# Mutations in a minibinder against RNA polymerase sigma-E factor

The target is RNA polymerase sigma-E factor from Actinomycetes, possibly a single domain of it.

Target sequence: MTYEEFADARLSALLRYAVMLTGDPHQAQDLVQETMVRVQLNWRRVARSDVPERYVRRMLTNQFIDWRRGSWARRVLLRGEPDEAVPAPSDHAQSAVDRDQIWSWLSRLPRRQRATLVLRYYEDLPDAEIAEILGCAVGTVRSCISRALATLRAEYVEVC

Starting binder: DFEEKFRFPLEALRIIKKNFGIKEAKELLRKYYKKFKKKRKKDRKKEKGRGISYESAGNDEIYLLIAIFLEILEEEEEERKQ

Structure prediction before any mutation:
Amino acid sequence: MTYEEFADARLSALLRYAVMLTGDPHQAQDLVQETMVRVQLNWRRVARSDVPERYVRRMLTNQFIDWRRGSWARRVLLRGEPDEAVPAPSDHAQSAVDRDQIWSWLSRLPRRQRATLVLRYYEDLPDAEIAEILGCAVGTVRSCISRALATLRAEYVEVC
Amino acid sequence: DFEEKFRFPLEALRIIKKNFGIKEAKELLRKYYKKFKKKRKKDRKKEKGRGISYESAGNDEIYLLIAIFLEILEEEEEERKQ
Repeated sequence: MTYEEFADARLSALLRYAVMLTGDPHQAQDLVQETMVRVQLNWRRVARSDVPERYVRRMLTNQFIDWRRGSWARRVLLRGEPDEAVPAPSDHAQSAVDRDQIWSWLSRLPRRQRATLVLRYYEDLPDAEIAEILGCAVGTVRSCISRALATLRAEYVEVC
Repeated sequence: DFEEKFRFPLEALRIIKKNFGIKEAKELLRKYYKKFKKKRKKDRKKEKGRGISYESAGNDEIYLLIAIFLEILEEEEEERKQ
């Protein structure tokens, strides 16, 4: 299988996954683009793995987790984007729609916790497979989920 | 009322949970979970390229949020039994 054949078959799924990780289509495109450059450069290794899509998903997930000082945030600061319409999710998000409020709660989670929730509840992966992707023990996955849900529940109860 | 330009029905969920309890709130979320699960499956069958529709990606975000909140309510219900 060539890199081009892999990209044609899997890029849309990876992009959807990246949207779930980042909550922002622009960041998702940047994340996938940066990851796919690395996949292409290492294509021989990726193609020989047991499950190339899983290998790439692991690369993408680790890129997201390590994105704390990400190029997207730096680009926004350096370029002076966004336009005037973007201040609309200001600190006055009390009038925000339900989706935007919940997404703000998700964005406060540590990136590993958010990735774990996406793998569990969007991708429906079992804990053992999530542990393999994240490179940690199954118990770590379970505690990560428990902490993430407790945080979201606390935010939900406070608003209710 | 939750179906046009759909957004996660947090306010409706709060009202139903407050007035009718956790079971009714879970039932509301399960209804929407099934709806968005079908849309997600349909969207994936139609994808044949390197791109995605951002409307369909938004549907996937709602699916994720519904799945998370179903689990939160499940845990809350289990705690009340103890």

All structures and binding effects are computed, and none is measured experimentally.

## E61L

E61L seems inconsequential for predicted binding. In the binder's fourth helix, Glu61 lies against target Met20 and forms a salt bridge with target Arg99. Leucine keeps only the Met20 contact, suggesting that the bridge contributes little. The starting design remains the running best.

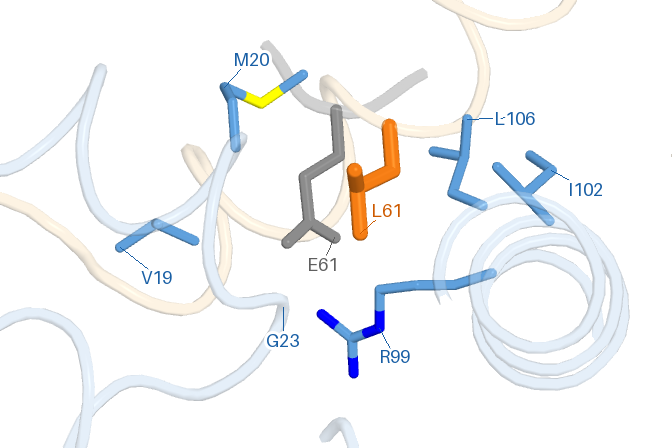
E61L near target Met20 and Arg99, with the old side chain gray, the new one orange and target residues blue. Each close-up shows one of several predicted models, with close polar atoms joined by dashes; some don't hold up in repeat predictions, and the text doesn't count them.

## E47D+E61K

Predicted affinity for the E47D+E61K variant goes up, making it the running best. The shorter Asp47, in a binder loop, keeps the salt bridge to target Arg16 while shifting its packing from that residue to Ser12. Lys61 retains target Met20, reaches Trp103 and hydrogen-bonds to the Gly23 backbone. Lysine's long stem and charged tip may suit this mixed surface, but either mutation could supply the gain.

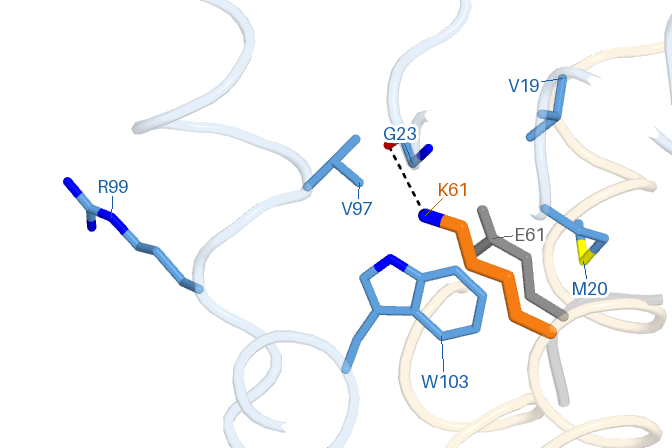
E61K with target Met20, Gly23 and Trp103.

## F69D+E79V

With F69D+E79V in place, predicted binding falls sharply. In the binder's fourth helix, Phe69 rests against target Trp105 and Tyr156, while Glu79 pairs with target Arg153. The variant cannot be placed reliably on the target, so its contacts are unknown. Putting a charge against aromatic rings and removing a salt bridge could both be costly.

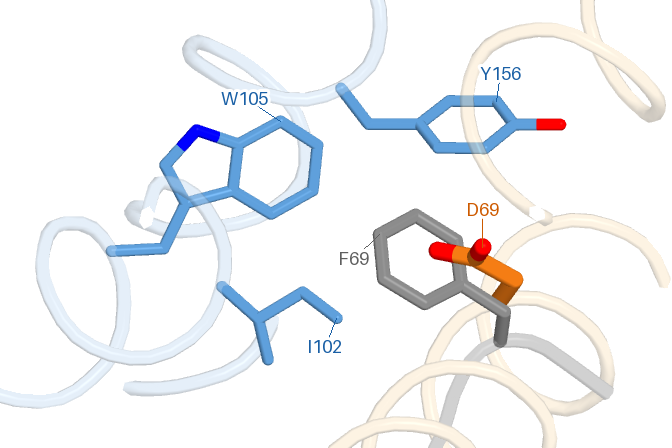
F69D with target Ile102, Trp105 and Tyr156.

## A57I

A57I appears to make little difference to modelled binding and is not kept. Ala57, in the binder's fourth helix, only grazes the target. Isoleucine reaches target Val19 and Met20, but binder Tyr54 loses Val19, so one hydrophobic contact may simply replace another.

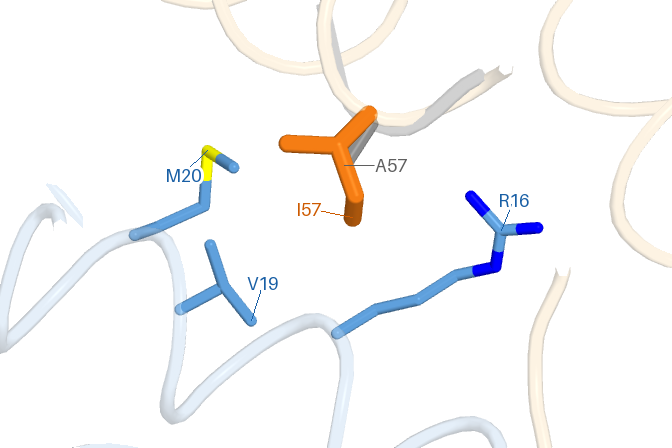
A57I with target Arg16, Val19 and Met20.

## E75R

Predicted affinity for the E75R variant goes up. Glu75, in the binder's fourth helix, makes only marginal contact with target Leu149 and Arg153. Arginine lies along Leu149 and hydrogen-bonds to target Ser146, probably benefiting from its longer reach. Binder Phe8 and Pro9 also gain contacts with target Ala96, Val97 and Asp100. The running best now carries E47D+E61K+E75R.

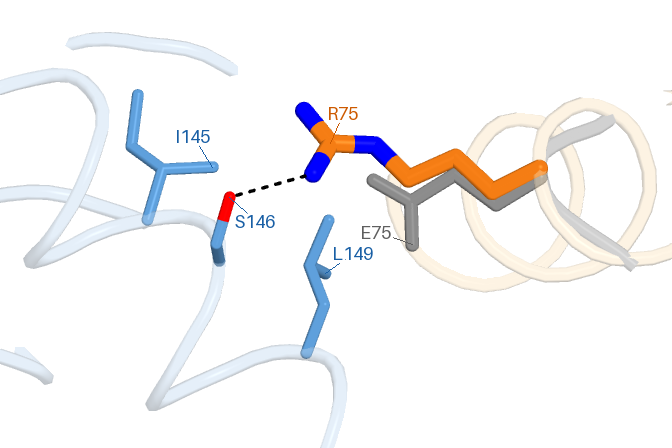
E75R with target Ile145, Ser146 and Leu149.

## K17R+D60P

With K17R+D60P in place, computed binding drops steeply. Arg17, in the binder's second helix, meets target Tyr156 as lysine does. Pro60 still touches target Met20 and Tyr122, but lacks aspartate's salt bridge to Arg16 and hydrogen bond to Tyr122. Proline may also distort the binder's fourth helix. D60P is thus the likelier cause, although it is not tested alone.

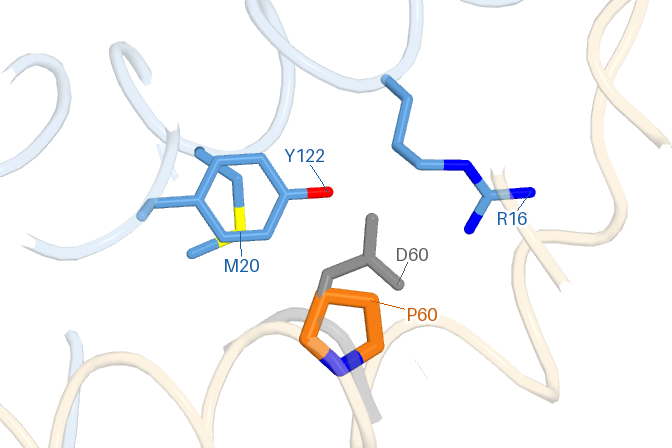
D60P with target Arg16, Met20 and Tyr122.

## I52V

I52V seems unfavorable to predicted binding. From a binder loop, Ile52 covers target Ser12, Leu15 and Arg16, whereas valine touches only Leu11. Binder Arg50 also loses its hydrogen bond to the backbone of target Glu4. Isoleucine's extra carbon may help seat the loop against this target helix.

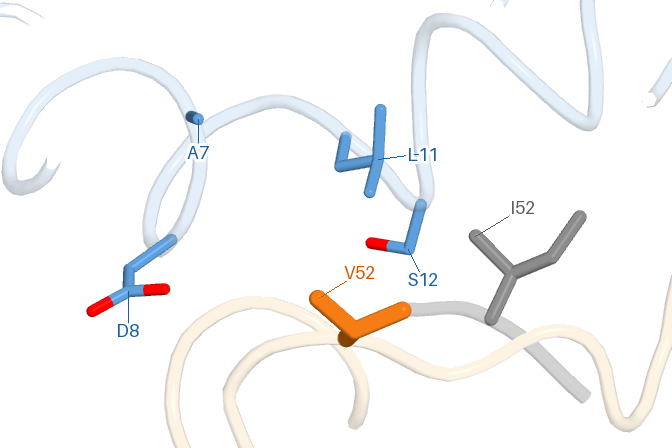
I52V near target Leu11 and Ser12, with the old binder overlaid on the new pose.

## Y33R+D43F

Predicted affinity for the Y33R+D43F variant goes down substantially. Both positions lie in the binder's third helix. Before and after mutation, residue 33 only brushes target Asp124, and residue 43 only brushes target Arg16. Binder Phe8 and Pro9 lose contacts some distance away, but the local contacts do not explain the decline.

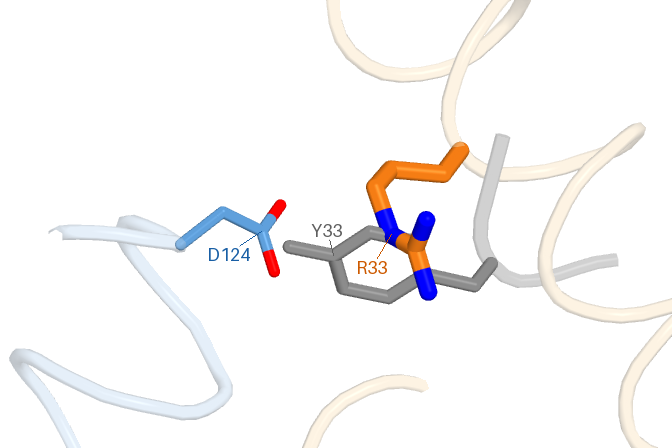
Y33R near target Asp124, with the old binder overlaid on the new pose.

## D43F

With D43F alone in place, modelled binding falls, though less than with Y33R alongside it. Phenylalanine, like aspartate, scarcely reaches target Arg16. In the adjoining binder loop, however, Asp47 loses target Ser12, and Arg50 loses its salt bridge and hydrogen bond to target Glu4. The cost may therefore come indirectly, through a displaced loop.

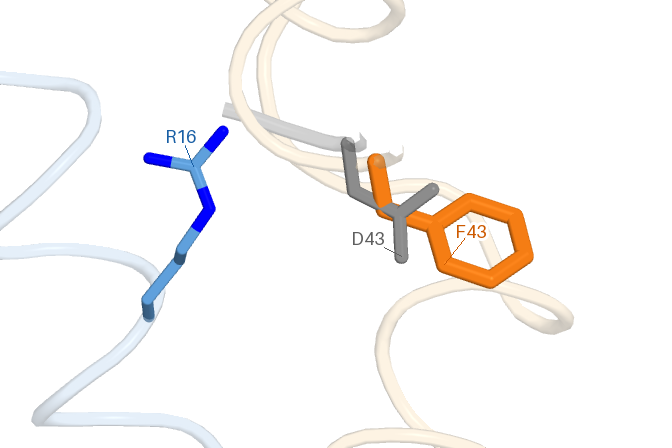
D43F with target Arg16.

## G51E

G51E appears inconsequential for computed binding and is not kept. Both glycine and glutamate at this binder loop position sit at the fringe of target Ser12 and Leu15. The added carboxylate finds no partner on the target.

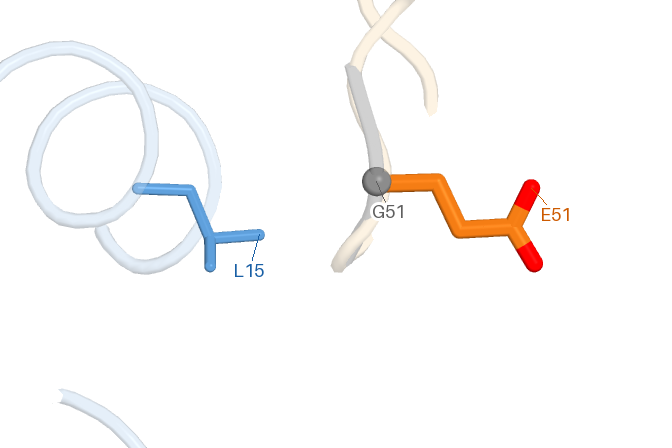
G51E with target Leu15.

## F8Y

Predicted affinity for the F8Y variant stays about the same, and Phe8 is retained. Either ring, in the loop before the binder's second helix, rests on target Ala96. The added hydroxyl makes no hydrogen bond to the target.

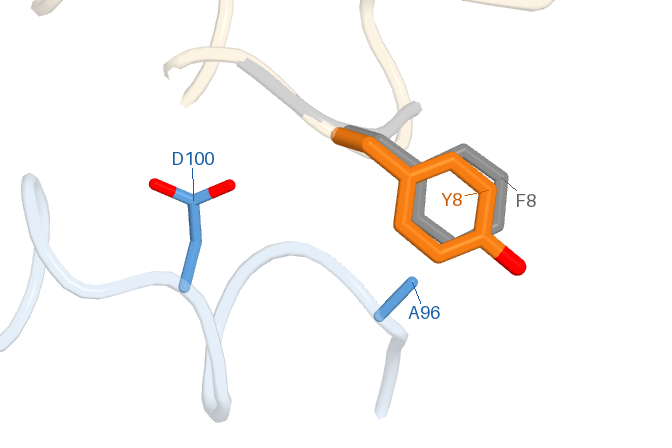
F8Y with target Ala96 and Asp100.

## F69Y

With F69Y in place, predicted binding falls. In the running best, Phe69 contacts target Ile102 and Tyr156, whereas tyrosine keeps only Tyr156. Binder Leu10 also loses its backbone hydrogen bond to target Asp100. The hydroxyl may be too polar or too bulky for this hydrophobic patch.

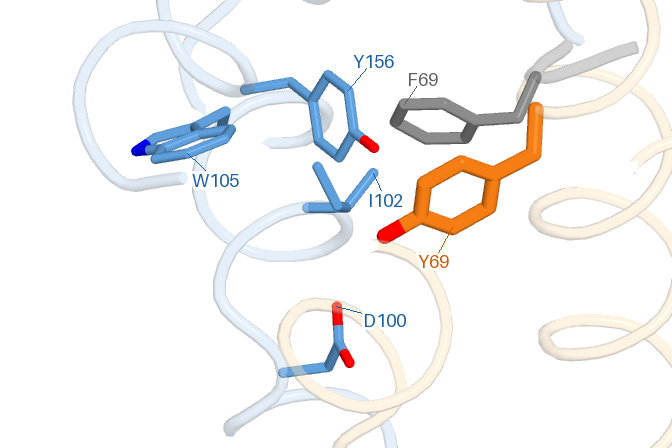
F69Y with target Asp100, Ile102, Trp105 and Tyr156.

## D47S+F69L

D47S+F69L seems strongly unfavorable to modelled binding. Serine, short and uncharged, gives up Asp47's salt bridge to target Arg16 and most of its contact with Ser12. Leu69 keeps target Tyr156 but loses Ile102. Two separate parts of the interface change, and this variant alone cannot apportion the loss.

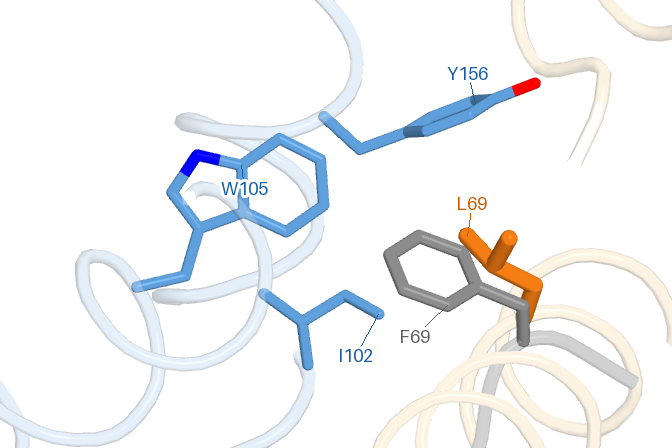
F69L with target Ile102, Trp105 and Tyr156.

## D47Q

Predicted affinity for the D47Q variant goes down. Glutamine is polar but neutral, and cannot maintain the salt bridge to target Arg16. Binder Arg50 also lets go of target Glu4 and Ala7, suggesting that the charge at position 47 helps anchor the loop.

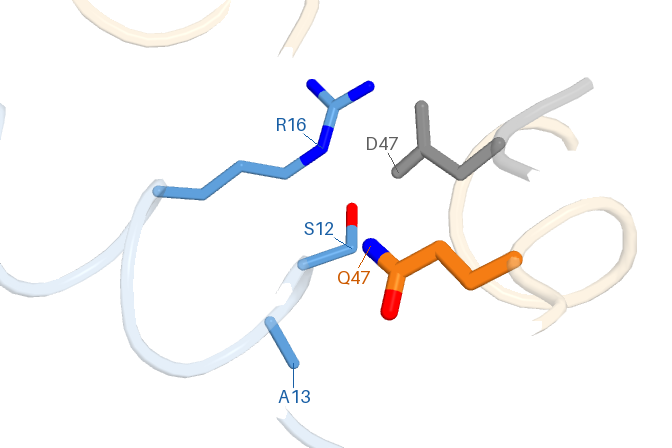
D47Q near target Ser12 and Arg16, with the old binder overlaid on the new pose.

## L10I

With L10I in place, computed binding stays level, and Leu10 is retained. In the binder's second helix, isoleucine preserves contacts with target Gln101, Ile102 and Val159 and adds Trp105. This gain may be offset by the lost backbone hydrogen bond to target Asp100, and by binder Leu65 leaving target Trp103 and Leu106.

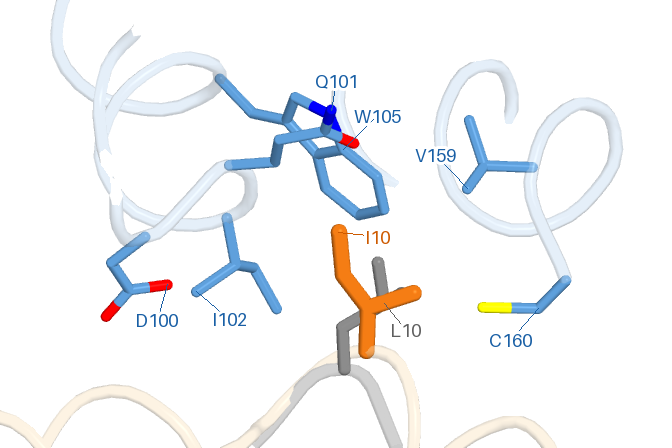
L10I with target Asp100, Gln101, Ile102, Trp105 and Val159.

## F69L

F69L alone appears to have little effect on predicted binding and is not kept. Like tyrosine, leucine holds target Tyr156 and loses Ile102, so that loss is unlikely to explain the F69Y result by itself. A nonpolar side chain seems sufficient here. The decline with D47S+F69L therefore points to D47S or to the combination.

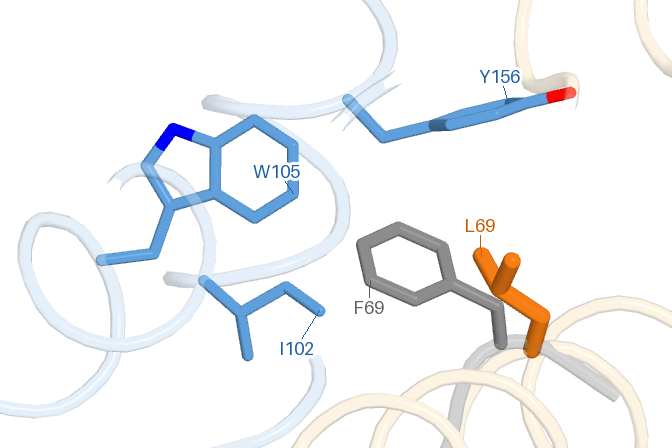
F69L with target Ile102, Trp105 and Tyr156.

## F2Y+D47S

Predicted affinity for the F2Y+D47S variant goes down. Position 2, in the binder's first helix, has no persistent target contact with either ring. Ser47 disengages from target Ser12 and Arg16. Although F2Y is not tested separately, the result agrees with D47Q in suggesting that position 47 needs its negative charge.

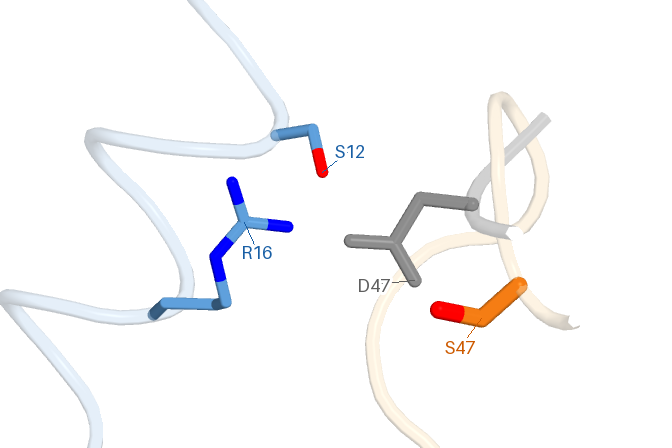
D47S with target Ser12 and Arg16.

## Final design and target preferences

The best design carries E47D+E61K+E75R. It has a confidently modelled interface and is predicted to bind far better than the starting design.

Final binder: DFEEKFRFPLEALRIIKKNFGIKEAKELLRKYYKKFKKKRKKDRKKDKGRGISYESAGNDKIYLLIAIFLEILEREEEERKQ

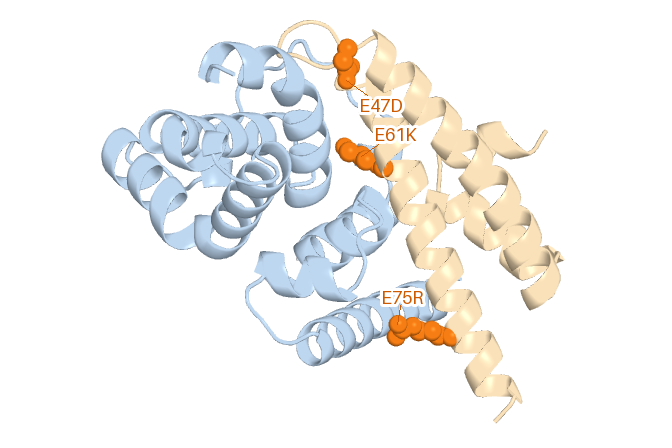
The final complex, with the target pale blue, the binder pale orange and side chains that differ from the start as orange spheres.

The predictions favor a hydrophobic face on the binder's fourth helix. Binder Leu64, Leu65, Ile68 and Ile72, none mutated here, cover target Trp103, Leu106, Leu117, Tyr121 and Leu149. Position 69 accepts phenylalanine or leucine against target Tyr156. Long basic residues suit the edges of this face: binder Arg75 reaches target Ser146, and binder Lys61, supported only together with Asp47, ends up against target Met20, Val97 and Trp103 with a salt bridge to Asp98.

Around target Arg16, the predictions favor an acidic residue at binder position 47, isoleucine at 52 and, less certainly, aspartate at 60. Binder Arg50 complements target Glu4 and Asp8. The single mutations to avoid are D47Q, I52V, F69Y and D43F, while D47S, D60P and F69D are suspect on the evidence of paired mutations. The extra bulk tried at binder positions 8, 51 and 57 brings no predicted benefit.